# Editing a minibinder against the flagellar protein FliJ

Target, FliJ from Betaproteobacteria: MTAALHTLLEHAERERDEAVSALLQAEEHHRRLLAQQEQLLAYREDYRARHPAQGGRSASIELIRCHQGFMQRLDQALQQQQHALLQTEARVGELRQALVAQETRVASVRKLLERRGTQARHLAERQDQRRSDETAMHQHRRRNEDGGAGGWRLGFEAAPLPH

Starting binder: SKEEVIEEAERLLREMEREVEAGGPPEDVRRIQFRVIDLLIDNSDVGLSAEEIRRLFRTLEILTFRYMGLDYGDGIDLVEIAKRRR

This is the structural model for those sequences.
Amino acid sequence: MTAALHTLLEHAERERDEAVSALLQAEEHHRRLLAQQEQLLAYREDYRARHPAQGGRSASIELIRCHQGFMQRLDQALQQQQHALLQTEARVGELRQALVAQETRVASVRKLLERRGTQARHLAERQDQRRSDETAMHQHRRRNEDGGAGGWRLGFEAAPLPH
Amino acid sequence: SKEEVIEEAERLLREMEREVEAGGPPEDVRRIQFRVIDLLIDNSDVGLSAEEIRRLFRTLEILTFRYMGLDYGDGIDLVEIAKRRR
Repeated sequence: MTAALHTLLEHAERERDEAVSALLQAEEHHRRLLAQQEQLLAYREDYRARHPAQGGRSASIELIRCHQGFMQRLDQALQQQQHALLQTEARVGELRQALVAQETRVASVRKLLERRGTQARHLAERQDQRRSDETAMHQHRRRNEDGGAGGWRLGFEAAPLPH
Repeated sequence: SKEEVIEEAERLLREMEREVEAGGPPEDVRRIQFRVIDLLIDNSDVGLSAEEIRRLFRTLEILTFRYMGLDYGDGIDLVEIAKRRR
């Protein structure tokens, strides 16, 4: 009963912890891709500034072609990087939503455990009041039948719970 | 001379390869990358053949992308073919 809810809570907490770990890994991967993109952009700009025709004489056609070809491959790499960044942004967003869902589930199970604990305390309090009332009735009845008031002196409060 | 330019470019590319394999600082690798490019641009009139220029650039490109963690070795040829068809 309560043991089943504690097992459910432990499972929910483990799943929430797994979601946290997955999110942190995805966020770190995204940061690495951003840093790589910044390096590519800086390199591309420095490379563009080194144009073969900048020296004032005609560069060879093949040098211009190779320079232009490398520029195009840098642009392709940047395009592939942008796709990867969009994919990892989407993945981070998915993992954030999954984490919110898992945190909501953990909170729900914790609330169930709190309610069951509160209900158990209230039931125990009602049972203790009934036993106290029944003891007073039995002591009153025993006194009348035995010719005297009998007090039960070892009070139920005197039995401490073990810790 | 042409031979001197080729020898210096190849020396710089070997230095670049060592830095790339060592995982050297980005600034040191970029310095070598641009020394190769500047060498070829500044000596564009020494008469390097088209094949010599393409060979040097291919090596530079492979090392640059390898350093950046972008393995375009095999893909470079495919991208180049696609660009030529546009």

Every structure and binding effect described here is a computational prediction, not a measurement.

## Candidate 1: S44K + I53R + R84E

In the starting binder, the first incumbent, I53 packs against target E62, L63 and C66. Binder S44 grazes target S58 to S60 and L63, while R84 has no steady contact. Together the edits are predicted to destabilize the complex greatly.

K44 rests on target S58 and A59, but R53 only brushes S60, E62 and L63. A charged side chain may suit the nonpolar L63 and C66 surface poorly, though its effect is not isolated.

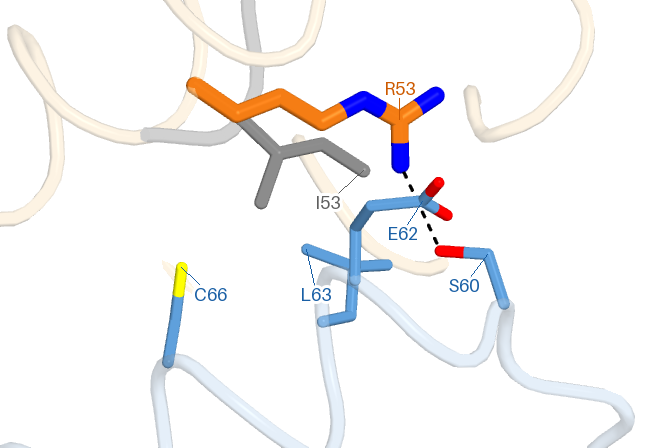
I53R beside target S60, E62, L63 and C66, with the old side chain gray, the new one orange and target residues blue. Here and below, any dashes link polar atoms that lie close in one sampled model; the discussion ignores those that don't recur across predictions.

## Candidate 2: L60A + E61M + Y72E

Binder L60 and E61 both lie against target F70, and E61 also forms a salt bridge with R73. Binder Y72 has no steady contact. Predicted affinity decreases relative to the incumbent.

A60 no longer reaches the target, and E72 stays clear. M61 packs on target F70 and R73 but has no charge to pair with the arginine. Lost packing, the lost bridge or both could be responsible.

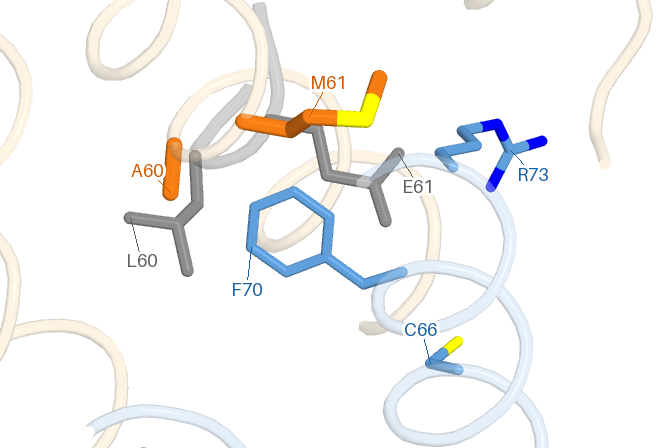
E61M and L60A near target C66, F70 and R73.

## Candidate 3: R84F

R84, in the binder's last helix, has no lasting contact with FliJ. With this edit, the binder is expected to bind about as before.

F84 finds no partner either; an aromatic ring presumably adds little without a surface to cover.

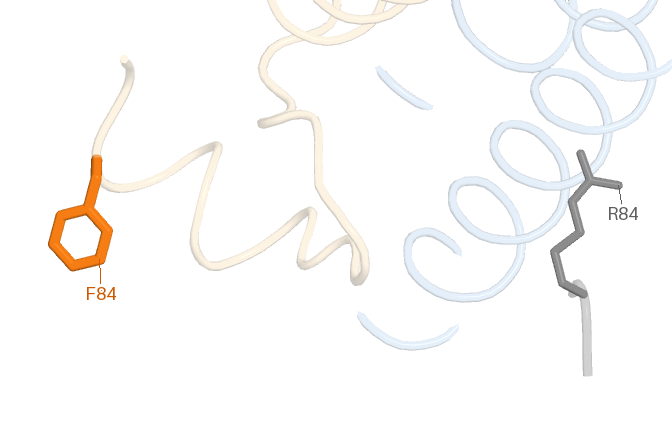
R84F, with the old binder laid onto the new pose and no target residue near enough to draw.

## Candidate 4: E80D

Binder E80, in the same helix, is also off the interface. The edit appears to leave predicted affinity where it was.

D80 keeps the charge on a shorter side chain and remains out of contact. Binder L78 now touches target R73, without evident benefit.

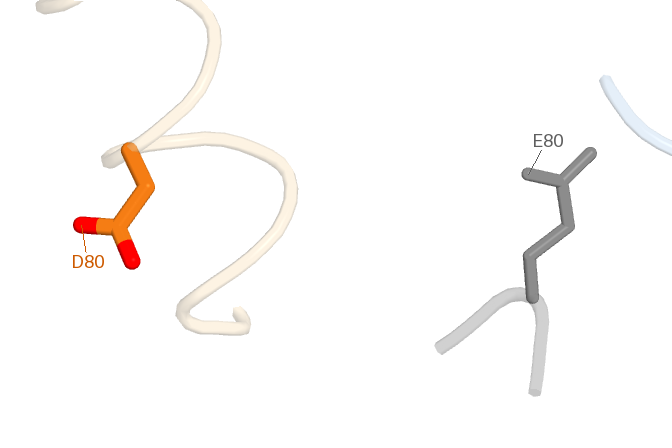
E80D, with the old binder overlaid on the new pose and no target residue close enough to show.

## Candidate 5: I41V + K83A + R84D

I41, in the binder's second helix, touches P52 in a target loop; binder K83 and R84 have no steady partners. The modelled grip on the target stays about the same.

V41 keeps target P52 and adds R57, while A83 and D84 stay clear. Binder I37 and I53 lose some packing and R30 gains some. Valine probably preserves enough of isoleucine's branched, nonpolar character.

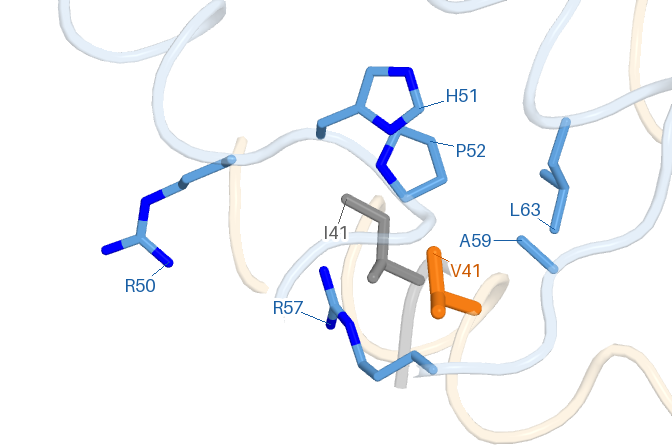
I41V near target R50, H51, P52, R57, A59 and L63.

## Candidate 6: I53K + R54V + F65D

These edits fall in the binder's third helix. I53 covers target E62, L63 and C66; R54 touches C66 and pairs with E62; F65 lies against F70, R73, L74 and A77. The computed complex is strongly destabilized.

No reliable pose emerges, so new contacts cannot be assigned. Charging two hydrophobic positions while removing a salt-bridge partner offers several possible causes.

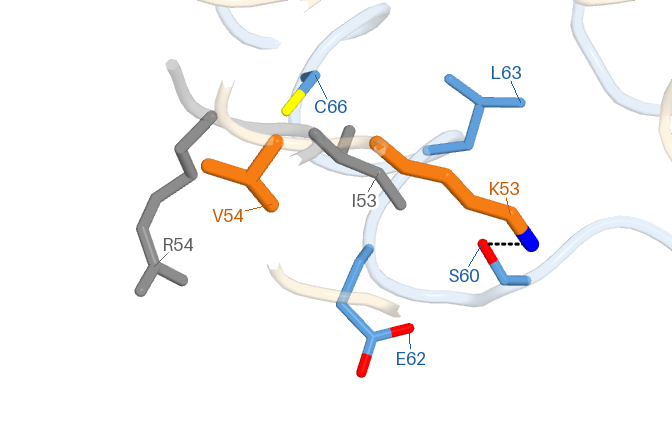
I53K and R54V near target S60, E62, L63 and C66.

## Candidate 7: F65I

Here the only edit is to binder F65, whose ring spans target F70, R73, L74 and A77. Against the incumbent, predicted affinity falls sharply.

I65 makes no steady contact. Being hydrophobic is apparently not enough: the patch seems to need the reach and flat face of the ring. Losing F65 could also suffice to explain candidate 6.

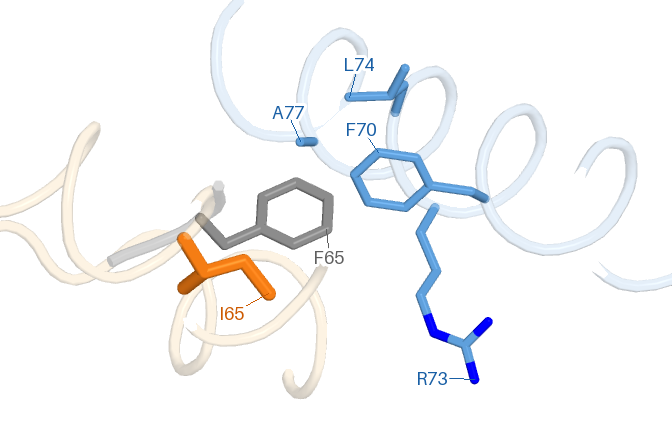
F65I near target F70, R73, L74 and A77.

## Candidate 8: Q33R + F34Y + F65N

Binder Q33 touches target Y43, F34 packs on Y43, D46, Y47 and R50, and F65 covers the patch around F70. The edited binder is predicted to bind far worse.

Its placement on the target is too uncertain to read contacts from. Small, polar asparagine lacks the F65 ring, as isoleucine does, so the result says little about Q33R or F34Y.

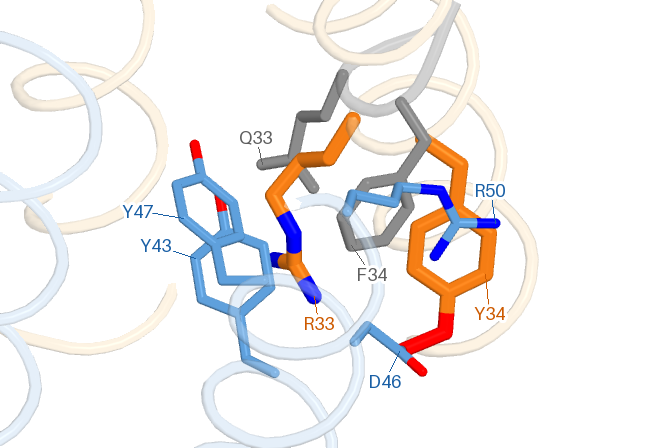
F34Y and Q33R near target Y43, D46, Y47 and R50.

## Candidate 9: F34M

Binder F34 sits among target Y43, D46, Y47 and R50. Methionine here seems to leave computed affinity essentially level.

The pose shifts. M34 retains target D46, Y47 and R50 but loses Y43. Binder R30 gains target A42 and Y43, and binder P26 reaches Q39. A flexible nonpolar chain can apparently replace this ring, perhaps because neighbors compensate.

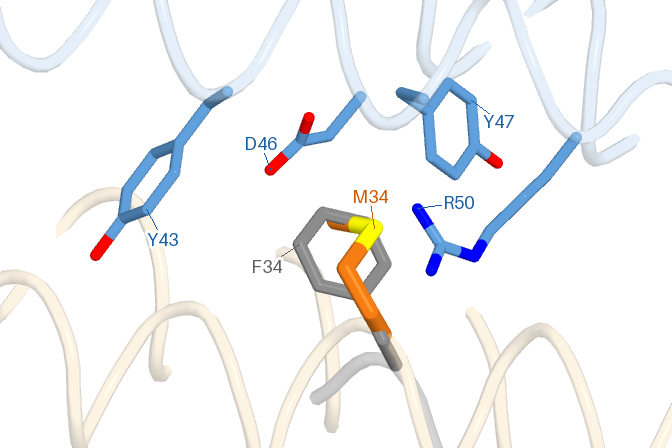
F34M near target Y43, D46, Y47 and R50.

## Candidate 10: K83R

Binder K83 makes no steady contact with FliJ. After the edit, the predicted grip is much as it was, and the starting design remains the incumbent.

R83 keeps the positive charge and stays off the target, again suggesting that these last-helix positions matter little to binding.

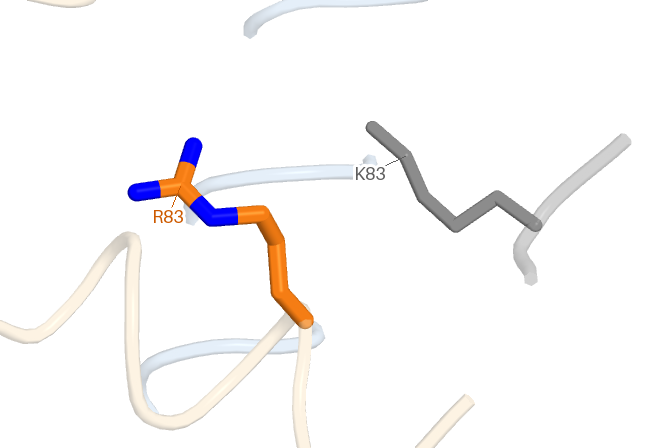
K83R, with the old binder superposed on the new pose and no target residue within drawing range.

## Candidate 11: I41F

Binder I41 packs only on target P52. The edit stabilizes the modelled complex, and this candidate becomes the incumbent.

F41 touches target R50, H51, P52, L63 and H67, although binder F57 gives up L63. The larger ring probably fills space between the target's loop and helix that isoleucine and valine leave open.

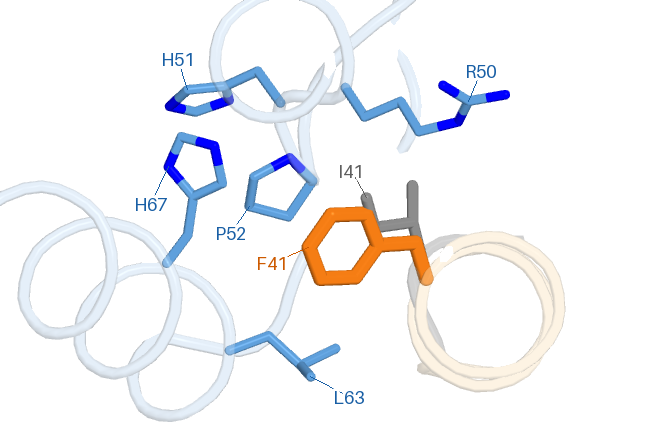
I41F near target R50, H51, P52, L63 and H67.

## Candidate 12: Y67W

Binder Y67 only grazes target Q39. Predicted affinity is maintained relative to the incumbent, and the edit is not kept.

W67 merely brushes target Q39 and Y43. Extra ring area likely helps little where it cannot pack closely.

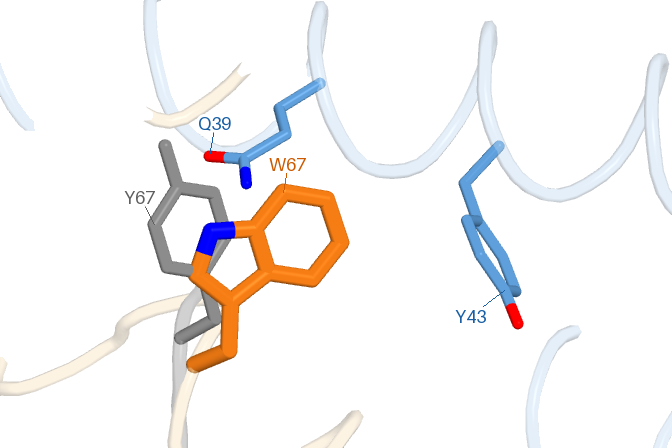
Y67W near target Q39 and Y43.

## Candidate 13: F41H + R54K + E61D

Binder F41 spans the target's P52 loop and its L63 and H67. Binder R54 and E61 form salt bridges with target E62 and R73, respectively. These edits are expected to make binding much worse.

The smaller, more polar H41 keeps only target P52 and L63. K54 barely reaches C66, D61 still touches F70, and both bridges vanish. Preserving charge seems insufficient when length or shape changes, though the three effects cannot be separated.

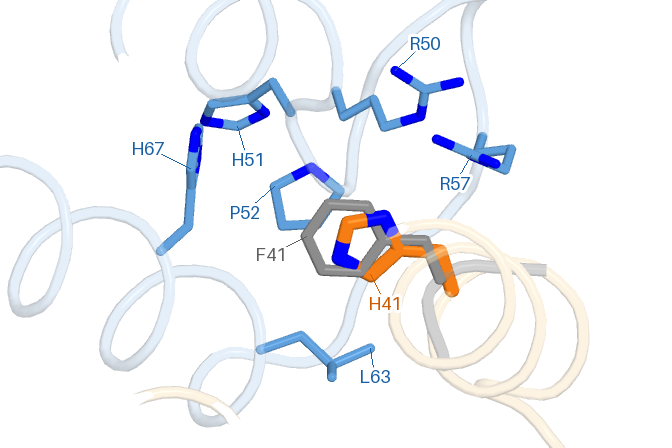
F41H near target R50, H51, P52, R57, L63 and H67.

## Candidate 14: A50G

Binder A50 rests against target E62. The edit seems to leave predicted affinity about where it was, so the incumbent stands.

G50 hardly touches that glutamate, and binder R54 loses its packing there, though not its salt bridge. The methyl group probably contributes little.

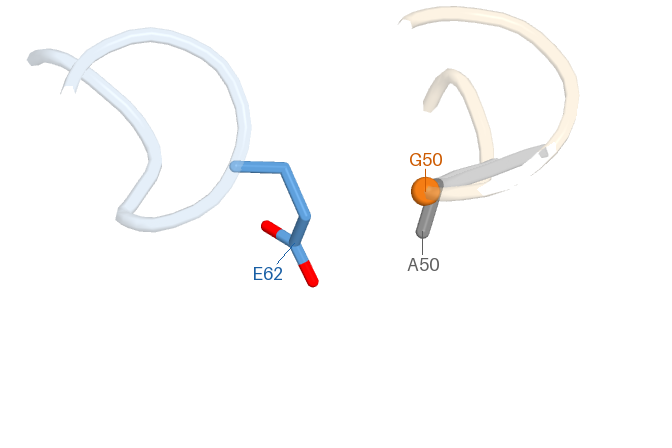
A50G near target E62.

## Candidate 15: Q33H + F34M + F57E

Binder Q33 touches target Y43, F34 packs on Y43, D46, Y47 and R50, and F57 lies on C66. The predicted grip tightens, and all three edits are kept.

H33 packs against target Y43, Y47 and F70 and hydrogen-bonds to Y47. M34 holds D46, Y47 and R50, and E57 still touches C66. Elsewhere, binder L40 gains target L63, while F65 loses L74. Histidine's polar ring plausibly suits this aromatic cluster, and F34M alone was neutral on the starting design, but no edit can be credited individually.

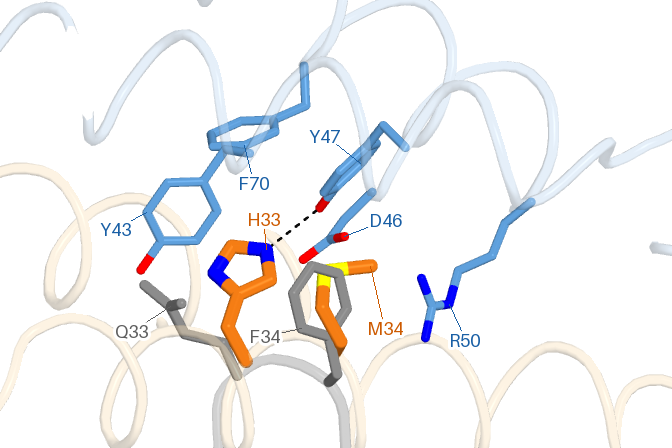
F34M and Q33H near target Y43, D46, Y47, R50 and F70.

## What the target asks of a binder

The best design is candidate 15, carrying Q33H + F34M + I41F + F57E, and it is predicted to bind better than the start.

Final binder: SKEEVIEEAERLLREMEREVEAGGPPEDVRRIHMRVIDLLFDNSDVGLSAEEIRRLERTLEILTFRYMGLDYGDGIDLVEIAKRRR

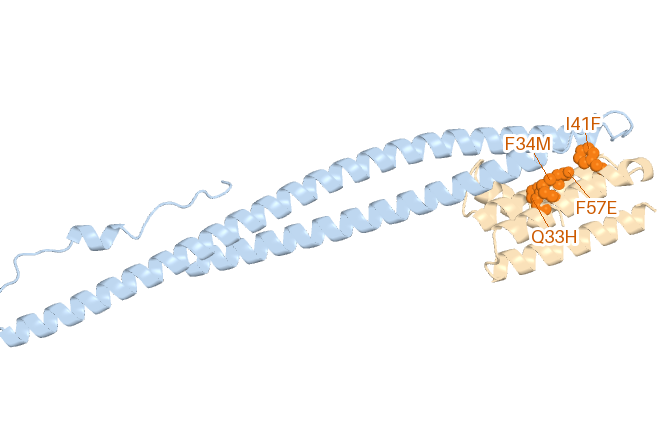
The final complex, with the target pale blue, the binder pale orange and side chains that differ from the start as orange spheres.

The predictions favor an interface carried by the binder's second and third helices. The clearest preferences are for phenylalanine at binder position 65, against target F70 and R73, and at 41, between target P52, L63 and H67. Binder position 34 accepts phenylalanine or methionine, and histidine at 33 fits beside target Y43 and Y47 as part of the final combination.

Evidence from combined edits favors keeping nonpolar I53 and L60 on the binder, along with R54 and E61 to reach target E62 and R73. Binder R30 and D38 also form salt bridges, with target D46 and R50, but are untested.

The modelled results argue against losing the ring at binder position 65 and, less firmly, against placing a positive charge at 53 or shortening the salt-bridging side chains. The edits tried at binder positions 50, 67, 80, 83 and 84 offer no predicted gain.